The target is a DUF982 domain-containing protein from Rhizobium: MLRVKRDSFGGPAGNAVPSLGEIGGRVFVLEAVATTALTRLLRHCAADGQTEHIEALRRAIERKCREANLPEAQIAAASEYAQELFKDAMERAGKTPVIGQ

The starting binder is an antibody Fv: VH: QVQLQHSGGGLEQPGGSLRISCAASGFTVGLHSMSWVRQAPGKGLQWVSTIKVVLNGLHYADSVRGRFTVSRDTSKNMVYLQMNSLRVEDTALYYCVKGGLGNDFWGQGTLVTVSS VL: DIQMTQSPATLSVSPGETVTLSCRASQSVYNQLAWYRHKAGQAPMILVSGASGRGSGAPARFSGSGYGTEFTLTITSLQSEDFAVYYCLQDLFTPRTFGQGTKVEVK

In silico complex, binder last:
Amino acid sequence: MLRVKRDSFGGPAGNAVPSLGEIGGRVFVLEAVATTALTRLLRHCAADGQTEHIEALRRAIERKCREANLPEAQIAAASEYAQELFKDAMERAGKTPVIGQ
Amino acid sequence: QVQLQHSGGGLEQPGGSLRISCAASGFTVGLHSMSWVRQAPGKGLQWVSTIKVVLNGLHYADSVRGRFTVSRDTSKNMVYLQMNSLRVEDTALYYCVKGGLGNDFWGQGTLVTVSS
Amino acid sequence: DIQMTQSPATLSVSPGETVTLSCRASQSVYNQLAWYRHKAGQAPMILVSGASGRGSGAPARFSGSGYGTEFTLTITSLQSEDFAVYYCLQDLFTPRTFGQGTKVEVK
Repeated sequence: MLRVKRDSFGGPAGNAVPSLGEIGGRVFVLEAVATTALTRLLRHCAADGQTEHIEALRRAIERKCREANLPEAQIAAASEYAQELFKDAMERAGKTPVIGQ
Repeated sequence: QVQLQHSGGGLEQPGGSLRISCAASGFTVGLHSMSWVRQAPGKGLQWVSTIKVVLNGLHYADSVRGRFTVSRDTSKNMVYLQMNSLRVEDTALYYCVKGGLGNDFWGQGTLVTVSS
Repeated sequence: DIQMTQSPATLSVSPGETVTLSCRASQSVYNQLAWYRHKAGQAPMILVSGASGRGSGAPARFSGSGYGTEFTLTITSLQSEDFAVYYCLQDLFTPRTFGQGTKVEVK
């Protein structure tokens, strides 16, 4: 069944609120940018410096979440997500890039 | 409280297919990495597959690549492992695992037996 | 693939003893190393994550250490439920790989 296009409050189409699909696309781009930038940073530091940078980022994210008064459950989920991004960057930084990928 | 309920195990013949399932409660499946780990009789633990929350998030062990497919259904809070072209060496107890920072949680496993 | 080698293969000990288990990776996995206890008939339980962090719900008698390629799990004052198989896991590189296991059994 076709539905009338609506904004997030049920109003007519044309409001500036992005759709769930548009938000998902922005998240994918932000993930790619963050992972790529972090991978490059980690490749330019000593191996023991990598763990220090990751821990500093983890603490900063946790602090920012608490400053924003997020519920503890949301902080825990955000921290797990951040750790997944860090792990992906660490893995890439630990591998020799394949030419042409 | 976190719970993982297994279903779908059983006996199959080589070349057959089976889908095993993991129903999650106490957390949202789409917000966490989910893994399958198996243990063949008399053997150790072997990672099988992971569906991650980040980009390009489907990963498989070489021994199952092309034969097994991991997926999830966020509306039912379920994780699936579709196993095709089954081999005798796929016989194992299959665990569904919720991954996290020091918060791994394992289901009790479901037995898959492949024999002629 | 990263090979994870555990030693010893089997350890016979008495309750109350302190034991140390070893895990060696074929290349550096930094601190991305976990330890599990697996009792027959039960799901594996995480004991250590990040090489030295205590796993959720893990008893205080378990501690981990190491970085790079060499890691240890120490169990102080071994309890009856600690007679089990222990696995290390490198959780950085795909494919994720477990060690072959160390069986801790009663002497």

The site is helical. The heavy chain meets the target's Phe28, Glu31 and an acidic stretch from Glu80 to Asp88, while the light chain covers Ala47 to Thr51 and Lys87 to Lys95. Numbering is sequential along each chain, and residues without a chain label are the target's. All structures and binding outcomes here are computed, not measured.

Heavy-chain L55F is predicted to raise binding. Leucine in this CDR-H2 position packs against Phe28 and Glu31, with a backbone hydrogen bond to the latter. Phenylalanine keeps both Glu31 contacts and trades Phe28 for Ala32, perhaps a snugger fit. This variant becomes the parent.

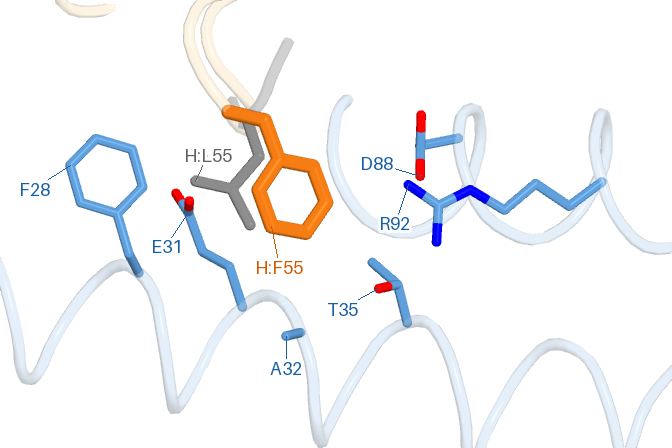
Heavy-chain L55F near Phe28, Glu31 and Ala32, with the old side chain gray, the new one orange and target residues blue. Dashes in these pictures mark polar contacts in a single prediction; the text goes by what most predictions agree on, which may be fewer bonds.

Light-chain Q32L, in CDR-L1, likely binds neither more tightly nor more loosely than the parent. Leucine keeps glutamine's contact with Met90 and adds Lys87, but light-chain Asp91 loses its backbone hydrogen bond to that lysine, possibly cancelling the gain. The parent stays.

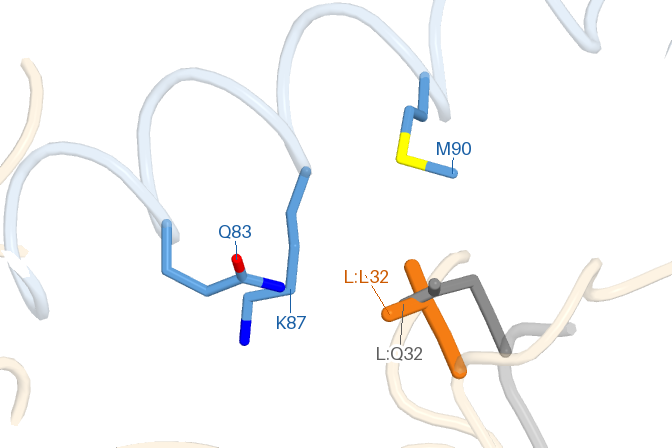
Light-chain Q32L beside Gln83, Lys87 and Met90.

For light-chain Y30V with L92D, predicted affinity falls steeply. Both original residues pack on Met90, and the leucine also on Glu91. The variant cannot be placed reliably, so its contacts are unknown. Shrinking one side chain and putting an acid near Glu91 could each hurt.

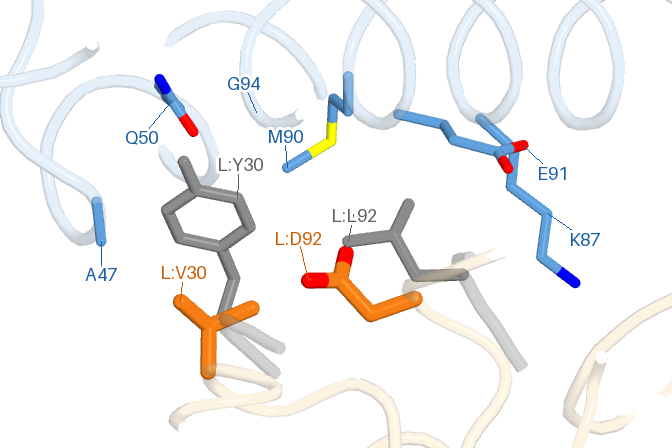
Light-chain Y30V and L92D, with Gln50, Met90 and Glu91.

With heavy-chain F55L and G57R, binding is expected to increase. The restored leucine touches Phe28, Glu31 and Ala32. Where glycine made no steady contact, arginine forms a salt bridge to Asp88, despite lying near Arg92. As G57R is now the only difference from the start, that bridge probably explains the gain. This is the new parent.

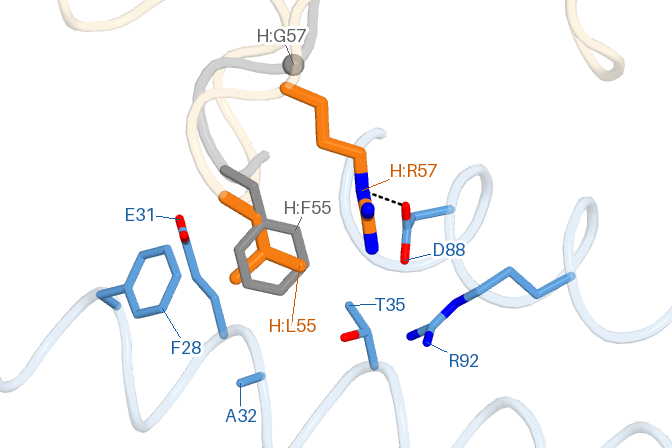
Heavy-chain F55L and G57R, with Phe28, Glu31, Asp88 and Arg92.

With light-chain Q32E, predicted binding stays put. Glutamine's hydrogen bond to Lys87 becomes a salt bridge, joined by a hydrogen bond to Gln83. However, light-chain Tyr30 and Tyr67 both let go of Ala47, which may offset the better charge pairing. Glutamine is retained.

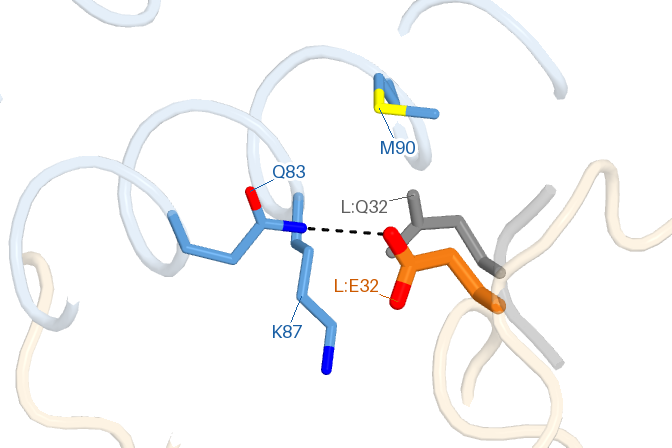
Light-chain Q32E beside Gln83, Lys87 and Met90.

Introducing light-chain L92H and T94P into CDR-L3 impairs modelled binding. Histidine gives up leucine's packing on Met90 and Glu91. Proline, with neither a hydroxyl nor a backbone NH, loses both of threonine's hydrogen bonds to Glu91. Either loss could be responsible.

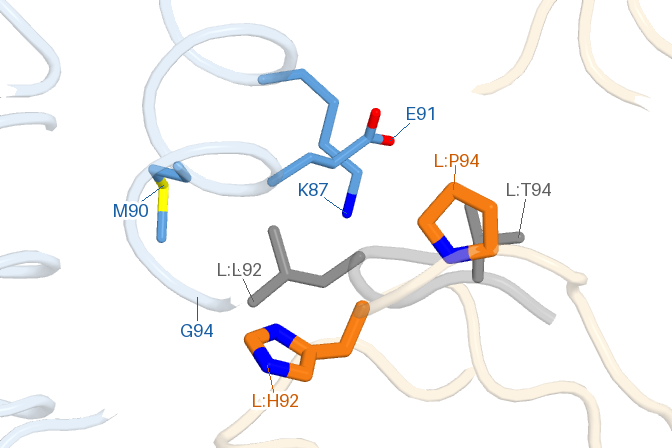
Light-chain L92H and T94P near Lys87, Met90 and Glu91.

For heavy-chain L55R with light-chain L92Q, the prediction is that binding is down. Arginine gains a salt bridge to Glu31, but loses the backbone bond and Ala32 contact, and approaches Arg92. Glutamine exchanges packing on Met90 and Glu91 for a hydrogen bond to the Lys87 backbone. These polar contacts seem poor substitutes for the two leucines.

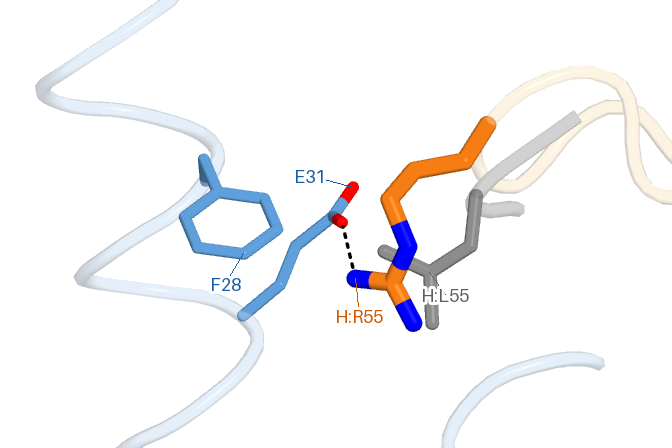
Heavy-chain L55R with Phe28 and Glu31, the old binder superposed on the new pose.

Heavy-chain S33Y with light-chain N31L likely makes a much looser binder. In CDR-H1, serine's hydrogen bond to Glu84 gives way to tyrosine packing, and heavy-chain Val53 loses that glutamate too. Light-chain position 31 only grazes Thr51 either way, so I suspect the disturbance at Glu84, though the substitutions are not separated.

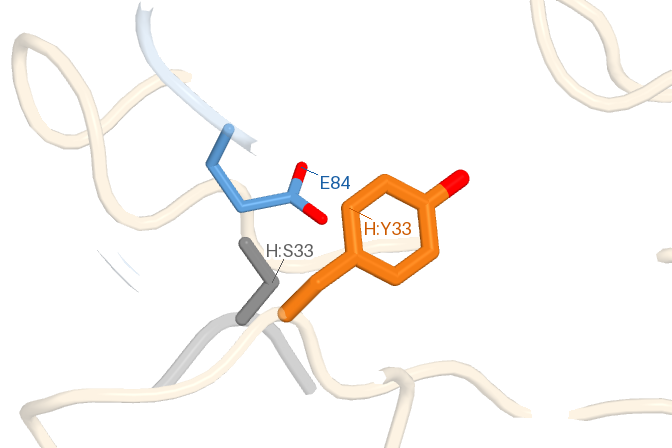
Heavy-chain S33Y beside Glu84.

For heavy-chain R57Y, predicted affinity falls. Tyrosine avoids the like-charge approach to Arg92, but loses the salt bridge and hardly reaches Asp88. This single substitution suggests that the bridge is worth more than the repulsion costs.

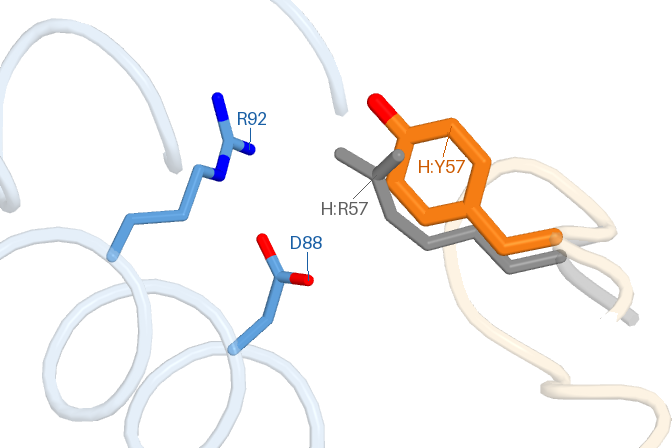
Heavy-chain R57Y with Asp88 and Arg92.

With heavy-chain L55G and G99E, binding is expected to decrease sharply. Glycine gives up the packing on Phe28, Glu31 and Ala32. In CDR-H3, glutamate replaces a glycine that just brushed Glu80, and puts negative charge near Glu84. Lost packing and repulsion plausibly add together.

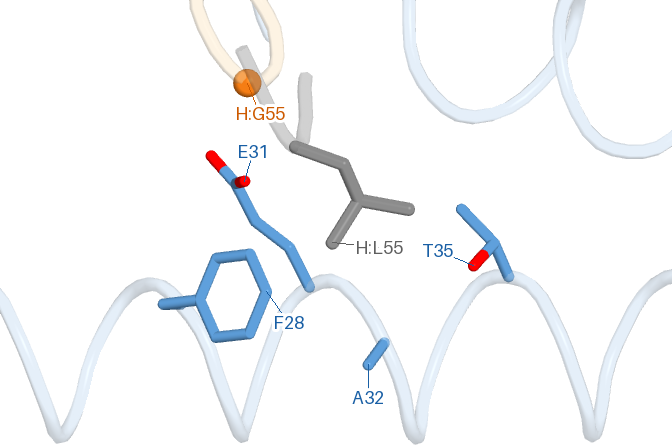
Heavy-chain L55G with Phe28, Glu31, Ala32 and Thr35.

With heavy-chain G99K and light-chain D91R, predicted binding goes down. Lysine makes the salt bridge to Glu84 that glycine could not, but sits near Lys87. Arginine keeps aspartate's backbone bond to Lys87 while turning its salt bridge into a like-charge encounter. Light-chain Arg96 also ends up nearby, so positive charge probably crowds this lysine.

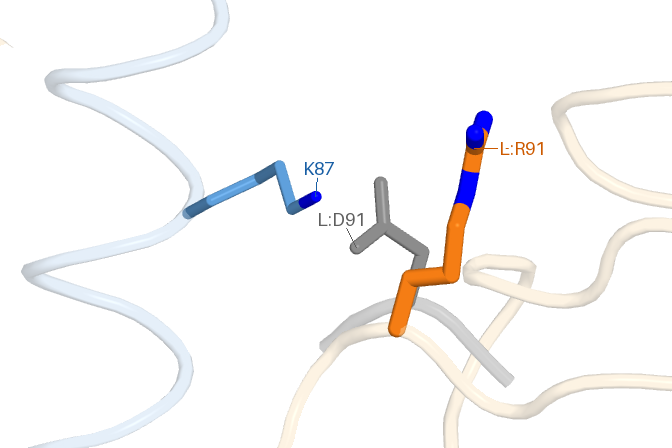
Light-chain D91R beside Lys87.

Introducing light-chain N31S and R96Y improves modelled binding. Serine drops asparagine's faint touch on Thr51, and position 96, in CDR-L3, has no steady target contact before or after, so direct contacts do not explain the result. Light-chain Gln32 and Leu92 now pack on Lys87, though the former loses its hydrogen bond. Removing a positive charge from that neighbourhood may help. Both substitutions pass into the new parent.

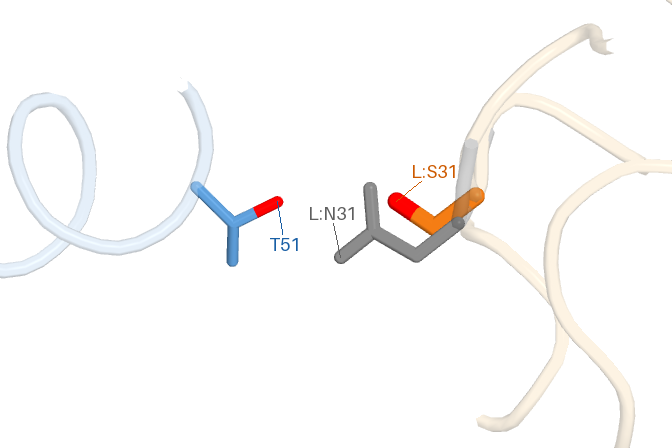
Light-chain N31S near Thr51.

For heavy-chain S33P with light-chain D91Y, predicted binding is far down. Proline touches Glu84 without serine's hydrogen bond, and heavy-chain Lys52 loses its salt bridge there. Tyrosine forfeits both of aspartate's bonds to Lys87. New hydrogen bonds from light-chain Thr94 to Lys95 apparently cannot compensate.

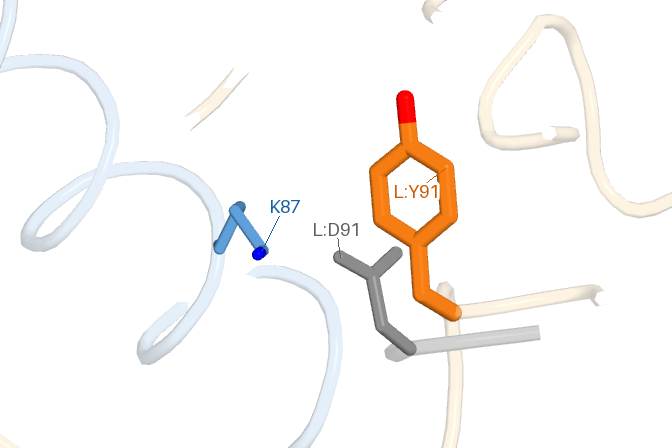
Light-chain D91Y beside Lys87.

Heavy-chain L55F with L101E likely makes a looser binder. Phenylalanine keeps all of leucine's contacts and was favourable earlier, which points toward the CDR-H3 glutamate. It gains a salt bridge to Lys87, but loses leucine's packing on Glu80 and lies close to the like-charged Glu84.

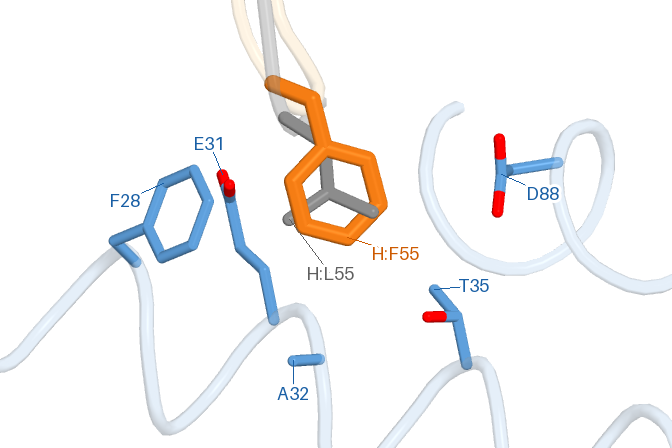
Heavy-chain L55F with Phe28, Glu31 and Ala32.

For light-chain Y30R with D91N, predicted affinity falls. Arginine preserves tyrosine's hydrogen bond to Gln50 but not its packing on Ala47 and Met90. Asparagine, though shaped like aspartate, is neutral and loses both bonds to Lys87. Either could account for the drop.

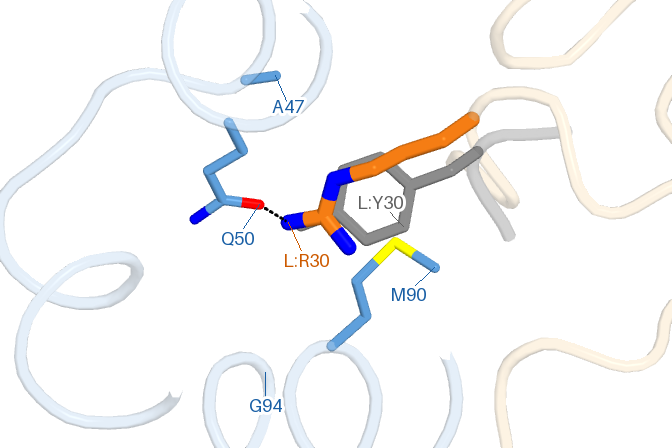
Light-chain Y30R with Ala47, Gln50 and Met90.

The best design carries heavy-chain G57R and light-chain N31S and R96Y. It has a confidently modelled interface and is predicted to bind far better than the start: VH: QVQLQHSGGGLEQPGGSLRISCAASGFTVGLHSMSWVRQAPGKGLQWVSTIKVVLNRLHYADSVRGRFTVSRDTSKNMVYLQMNSLRVEDTALYYCVKGGLGNDFWGQGTLVTVSS VL: DIQMTQSPATLSVSPGETVTLSCRASQSVYSQLAWYRHKAGQAPMILVSGASGRGSGAPARFSGSGYGTEFTLTITSLQSEDFAVYYCLQDLFTPYTFGQGTKVEVK

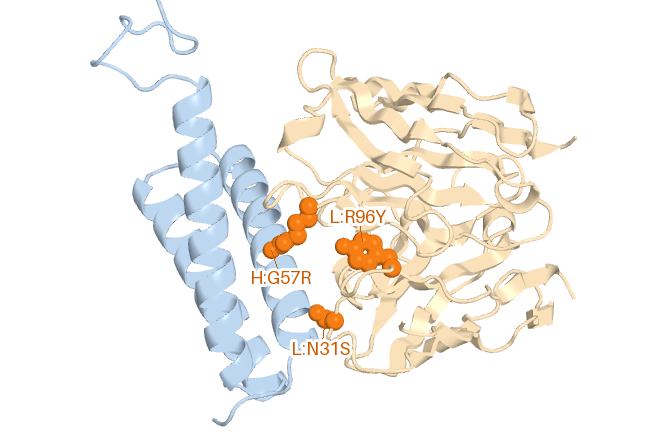
The final complex, target pale blue and binder pale orange, with side chains that differ from the start as orange spheres.

The predictions favor a binder that matches this target's alternating charges: heavy-chain Arg57 for Asp88, heavy-chain Ser33 and Lys52 for Glu84, and light-chain Asp91 and Thr94 for Lys87 and Glu91 respectively. Around these they favor hydrophobic packing, with leucine or phenylalanine at heavy-chain 55 by Glu31 and Ala32, heavy-chain Leu101 on Glu80 and Gln83, and light-chain Tyr30 and Leu92 on Met90. Light-chain 32 tolerates glutamine, leucine or glutamate, and light-chain Ser31 and Tyr96 are favored as a pair.

Most of the warnings come from paired substitutions, so they are less certain for any one position. The predictions argue against acids near Glu84, added positive charge near Lys87, tyrosine or proline in place of the hydrogen-bonding serine and threonine, and giving up established packing for a new polar contact.